# Nanobody recognition of a RelE/ParE family toxin

The target was a bacterial toxin of the RelE/ParE family, from a type II toxin-antitoxin system.

Target sequence: MSKITKKPKEYVAFNGSKFVIEWYFDCKGHSSSLGYFESLSEDEQIKALGLFELMGKIGSIRNKTKFNYEEDKIYAFKPQPHRFLCFFFSGGKIIITNAFHKKTNKLPKGEKEKALKCKDDYELRILRGDYYE

Starting nanobody, numbered sequentially along the chain: QVQLQESGGGLVQAGGSLRLSCAASGISIRSAFVAWYRQTPGKQRERIAIILTQGTTYYVDSVKGRFTISRDDAKNTMYLQMNSLIPEDTAVYYCNLILFEMDAITQFWGRGTQVTVSS

Computed backbone of the complex, before any changes:
């Protein structure tokens, strides 16, 4: 970019009737979860998008191997072998914070800490009115 | 039987535009993701654009801002508007339907249409 301007961030991962699912962006305009998604193979991307569609359209995924609560109000979409961490927000939103390749059944502490930092930042910037600027 | 038929390809000068169409028969596109792929000789086919059932779109960086994917579910047809074409856009373009069910992914492919961008 040749100058500082506000341009639309590509927040929406899936615009569903039950939930709008969004990629989280930091104050510098970077989204680690979108970047992770963009690095996936085409088939892996399709699997992730299918889960976003299911949640966005239906509002629930009962299969815990595909979507599940982790801890501290952090949930995960699980397009095998990847996990996309997220949280629910008011107004029918799900915000995807970060993603990683699953190695074990436990949520890595570093990935949980990243998700909580993203959640705190999102909520603070929403309160101040400058997240979607 | 499910069939996808592309049209709108051809020869165009650099800087020009083309609109590709893909008509589906034997299946409704309403519940499918719709994508366009392209392939140059000697390279792997790559997905360049996808539009989801509710209209959310994704593009690869090389076409973002120049290409627009769209769908008309009532006409069972999908489109790719290609603007500001460059010689590197020369390829066979394929339309693709992706039907996502809870535990399975089914894909249907068109036969492809040639796009040639001359300098």

All structures and binding outcomes described here came from calculation, and none from experiment.

## 1. Variant Q54H/M102Q

Q54H/M102Q was predicted to impair binding relative to the starting nanobody, the first reference. In CDR2, His54 kept the glutamine's contacts with target Phe14 and Lys57 and added Asn15. In CDR3, Met102 had only grazed target Lys66, whereas Gln102 made a backbone hydrogen bond with it and reached Leu54 and Arg62. These added contacts did not explain the setback.

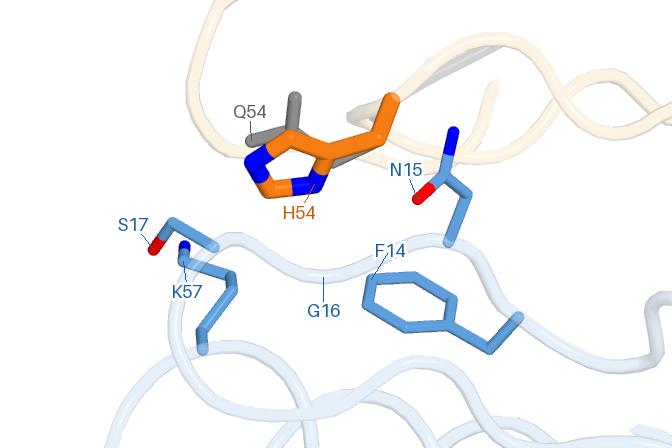
Q54H near target Phe14, Asn15 and Lys57, with the old side chain gray, the new one orange and target residues blue. Dashes in these pictures mark polar contacts in a single prediction; only those that persist from model to model count as bonds in the text.

## 2. Variant F100L

Predicted binding was much stronger with F100L, which became the reference. In CDR3, Phe100 had rested on Gly50 of a target helix, while leucine met Ile46, one turn away. Binder Phe33 also reached Ile46, and binder Tyr37 and Gln54 gained hydrogen bonds to target Glu42 and the Ser17 backbone, although binder Arg47 lost one to the Glu42 backbone. The branched side chain may have let the whole surface settle more closely.

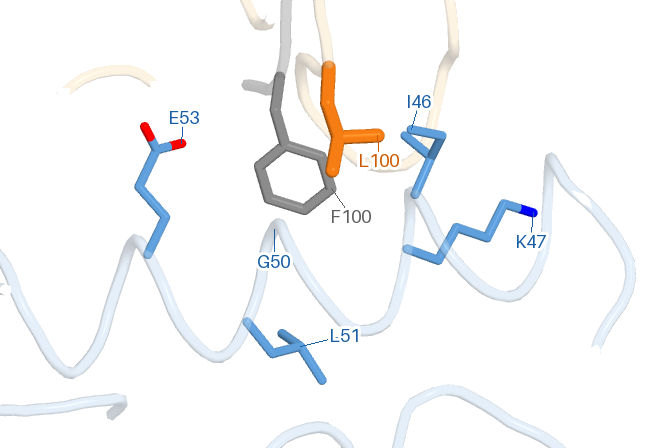
F100L beside target Ile46 and Gly50.

## 3. Variant Y58L

Y58L was strongly disfavored by the calculation. Tyr58 of CDR2 had lain against target Ala13, Trp23, Phe37 and Leu49 and hydrogen-bonded to the Ala13 backbone. Leucine only brushed target Ile46 and Leu49, and the nanobody shifted. New salt bridges from framework Arg47 to target Glu42 and Asp43 apparently could not make up for the lost aromatic anchor.

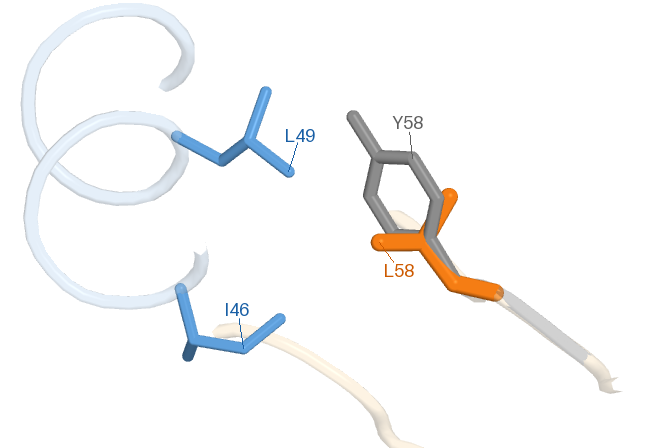
Y58L near target Ile46 and Leu49, with the old binder overlaid on the new pose.

## 4. Variant L52M/T56N

The CDR2 pair L52M/T56N underperformed by a wide margin in silico. Met52 preserved the leucine's contacts with target Phe14 and Leu49. Asn56 still touched Phe14 but lacked the threonine's hydrogen bond to the target Asn15 backbone. Binder Gln54 and Tyr58 also lost contacts, suggesting a looser hold around this target strand, for which either substitution could have been responsible.

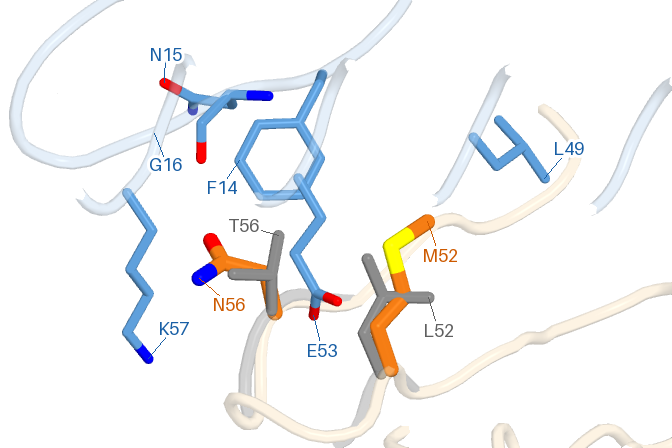
L52M/T56N near target Phe14, Asn15 and Leu49, with the old binder overlaid on the new pose.

## 5. Variant L100F/D103R

L100F/D103R gave weaker predicted binding. The restored Phe100 touched target Ile46 and Gly50, but the gains of binder Phe33 and Tyr37 in variant 2 were undone. Nearby in CDR3, Asp103 had formed a salt bridge with target Lys66, whereas arginine, with the same charge as lysine, found no lasting partner. Both changes plausibly contributed.

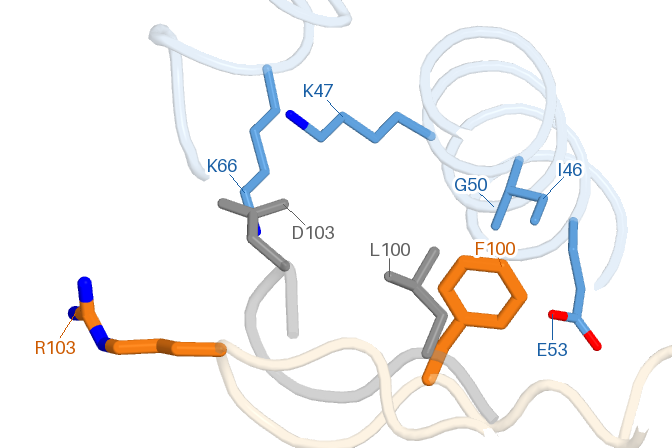
L100F/D103R with target Ile46, Gly50 and Lys66.

## 6. Variant F33Y/D103H

The calculation heavily disfavored F33Y/D103H. In CDR1, Phe33 had covered target Ile46, Leu49 and Glu53. Tyrosine gave up Ile46 but gained hydrogen bonds to Glu53 and the Leu49 backbone, while His103 lost the salt bridge to target Lys66. The cost may have come from burying a hydroxyl, removing the charge, or both.

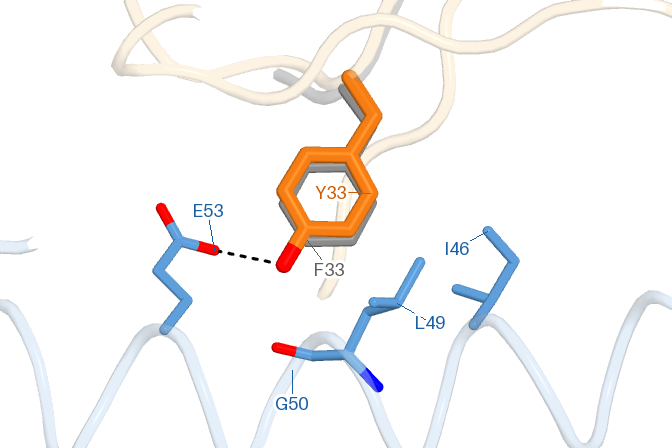
F33Y against target Ile46, Leu49 and Glu53.

## 7. Variant T53K

T53K was predicted to impair binding. Thr53 of CDR2 had hydrogen-bonded to target Glu53. Lysine formed a salt bridge there instead, but brought its positive charge close to target Lys57, and binder Gln54 lost its bond to the target Ser17 backbone. Repulsion from the next helical turn may have outweighed the new ion pair.

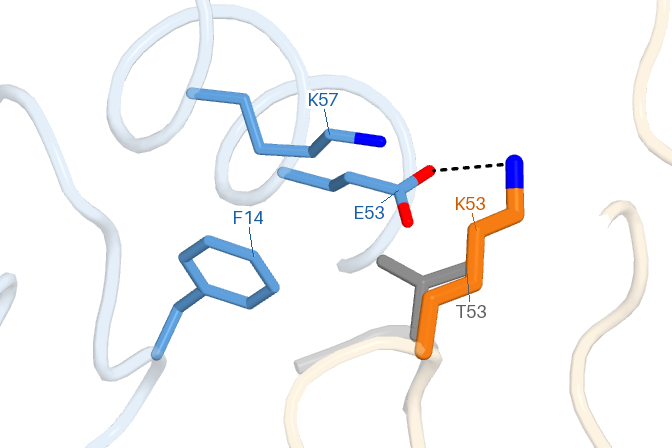
T53K near target Glu53 and Lys57.

## 8. Variant Q54G/L100W

Q54G/L100W outperformed the reference in silico and replaced it. Gly54 gave up the glutamine's contacts with target Lys57 and Ser17 and only skimmed Phe14 and Asn15. Trp100 traded target Ile46 for Gly50 and Leu51, where the glycine's lack of a side chain could leave room for a broad ring. Binder Arg47 regained its bond to the target Glu42 backbone as binder Tyr37 left that residue. Neither substitution could be credited alone.

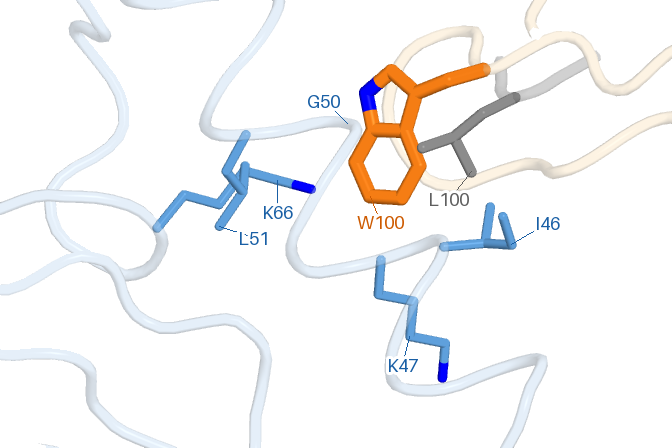
L100W over target Ile46, Gly50 and Leu51.

## 9. Variant G54V/T56G

With G54V/T56G, predicted binding was far weaker. Val54 made fuller contact with target Phe14 and Asn15 than glycine had, but Gly56 lost the threonine's contact with target Ala13. A branched residue at one site and added flexibility at the other might each have unsettled CDR2.

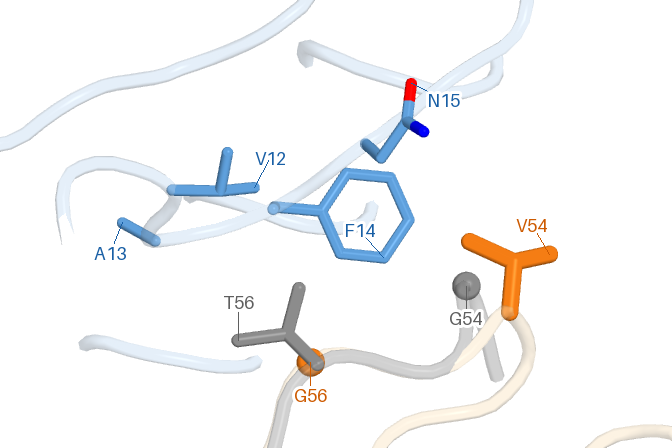
G54V/T56G along target Ala13, Phe14 and Asn15.

## 10. Variant G54N

G54N underperformed in silico. Unlike glycine, Asn54 sat firmly against target Phe14 and hydrogen-bonded to the Asn15 backbone. Binder Phe33 and Tyr37 regained contacts with target Ile46 and Glu42, respectively, while binder Thr56 left target Ala13. The contacts offered no clear explanation for the decline.

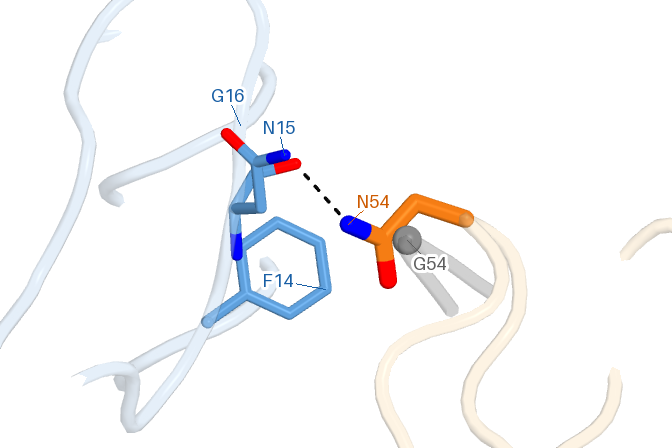
G54N beside target Phe14 and Asn15.

## 11. Variant S31R/F33L

The CDR1 substitutions S31R/F33L were predicted to impair binding severely. Ser31 had been at the fringe of target Glu53, and arginine made no persistent contact despite its complementary charge. Leu33 retained target Leu49 but, unlike phenylalanine, missed Glu53. Reduced coverage of the helix was a plausible cause, though the arginine's effect was not isolated.

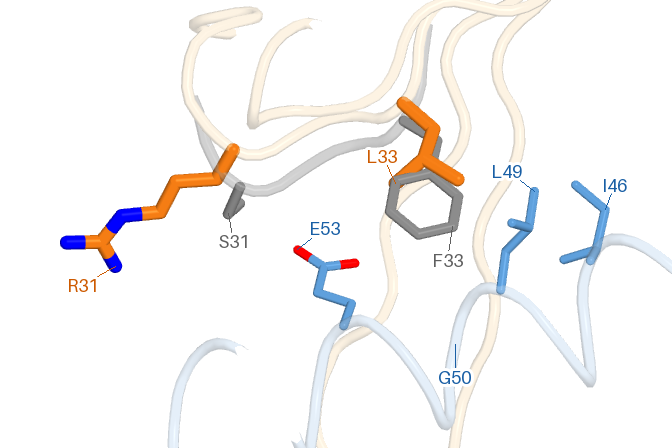
S31R/F33L near target Leu49 and Glu53.

## 12. Variant T53S/Y58I

T53S/Y58I fell far below the reference in silico. No reliable binding arrangement emerged, so new contacts could not be assigned. Binder Thr53 had hydrogen-bonded to target Glu53, and binder Tyr58 to target Trp23 and the Ala13 backbone. Isoleucine had neither the ring nor the hydroxyl, making it the likelier cause in light of variant 3.

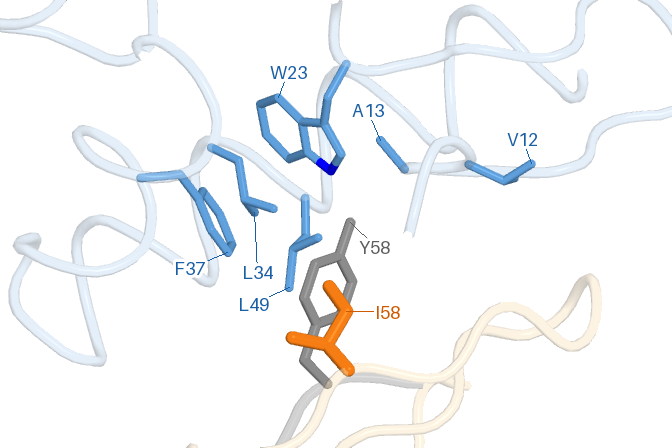
Y58I with target Ala13, Trp23, Phe37 and Leu49.

## 13. Variant F33Q

Predicted binding weakened sharply with F33Q. Glutamine hydrogen-bonded to target Glu53 but lost the ring's close fit against Leu49 and Glu53. This single substitution suggested that nonpolar coverage of the helix was worth more at binder position 33 than a polar bond.

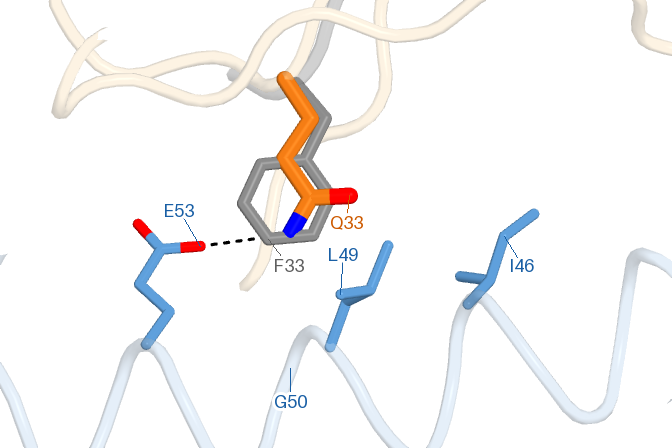
F33Q facing target Leu49 and Glu53.

## 14. Variant T53L/W100Y

T53L/W100Y was disfavored by the calculation. Leu53 leaned on target Lys57 but could not reproduce the threonine's hydrogen bond to Glu53. Tyr100 kept target Gly50 but lost the tryptophan's contact with Leu51. Each substitution removed an interaction, and either could have accounted for the result.

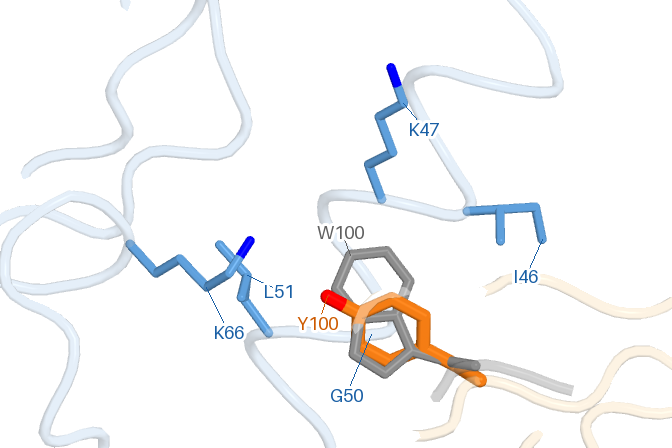
W100Y beside target Gly50 and Leu51.

## 15. Variant Y58N

Y58N was predicted to impair binding drastically, and the nanobody could no longer be placed with confidence. Asparagine could offer hydrogen bonds, but was presumably too short and polar to fill the tyrosine's site among target Trp23, Phe37 and Leu49.

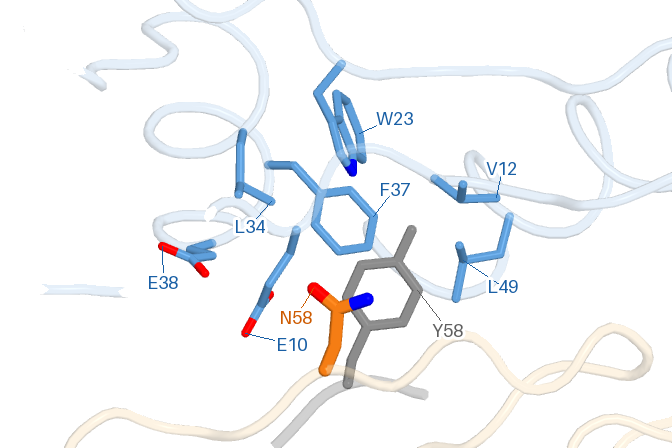
Y58N with target Trp23, Phe37 and Leu49.

## 16. Variant F33Y/L52Y

F33Y/L52Y underperformed badly in silico, and its placement on the toxin was uncertain. Binder Phe33 and Leu52 had shared target Leu49, with the former also touching Glu53 and the latter Phe14. Two larger, more polar side chains may have crowded this junction of helix and strand.

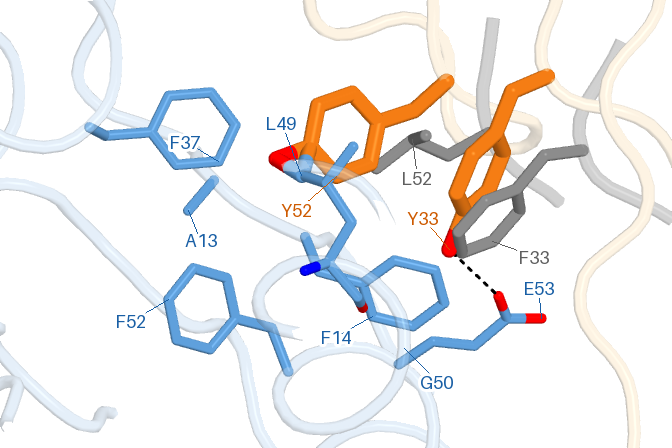
F33Y/L52Y around target Phe14, Leu49 and Glu53.

## 17. Variant G54D

G54D was predicted to improve binding and became the reference. Asp54 lay against target Phe14 and Asn15 and hydrogen-bonded to the Asn15 backbone. Binder Tyr37, Met102 and Ile105 gained contacts with target Glu42, Lys66 and Lys47, respectively, while binder Thr56 left target Ala13. Asparagine had also bonded to that backbone without a net benefit, so the negative charge may have mattered, perhaps through nearby target Lys57, although no salt bridge appeared.

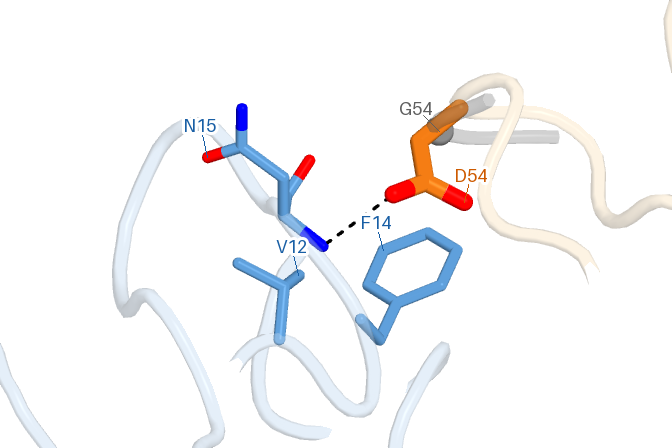
G54D beside target Phe14 and Asn15.

## The resulting design and the target's preferences

The best design carried Q54D/F100W relative to the start. Its predicted binding was much stronger, and its interface was modelled with confidence.

Final sequence: QVQLQESGGGLVQAGGSLRLSCAASGISIRSAFVAWYRQTPGKQRERIAIILTDGTTYYVDSVKGRFTISRDDAKNTMYLQMNSLIPEDTAVYYCNLILWEMDAITQFWGRGTQVTVSS

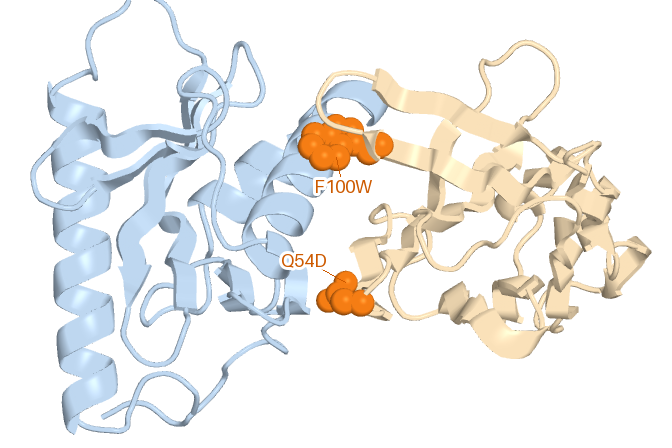
The final complex, with the target pale blue, the binder pale orange and side chains that differ from the start as orange spheres.

The predictions favored nonpolar coverage of the target helix from Ile46 to Leu54 and of the adjoining patch of Phe14, Trp23 and Phe37. On the binder, this meant Tyr58, whose ring and hydrogen bonding no tested replacement matched, with Phe33 and Leu52 against target Leu49. Binder position 100 suited leucine, or tryptophan alongside a change at position 54. In the final model, that tryptophan spanned target Ile46, Gly50, Leu51 and Leu54.

Around this core, the calculation favored short polar side chains on the binder: Thr53 bonded to target Glu53 and Lys57, and Asp54 at the target Asn15 backbone. Binder Asp103, paired with target Lys66, and binder Thr56 appeared worth keeping, though both were changed only in double variants. Framework Tyr37, Arg47 and Lys64 met target Glu42, Gln45 and Glu38 but were never varied.

The predictions argued against removing the ring at binder position 58, making position 33 smaller or more polar, and placing a positive charge next to target Lys57. An added hydrogen bond or salt bridge was not enough by itself, and was especially disfavored when it came at the expense of the nonpolar core.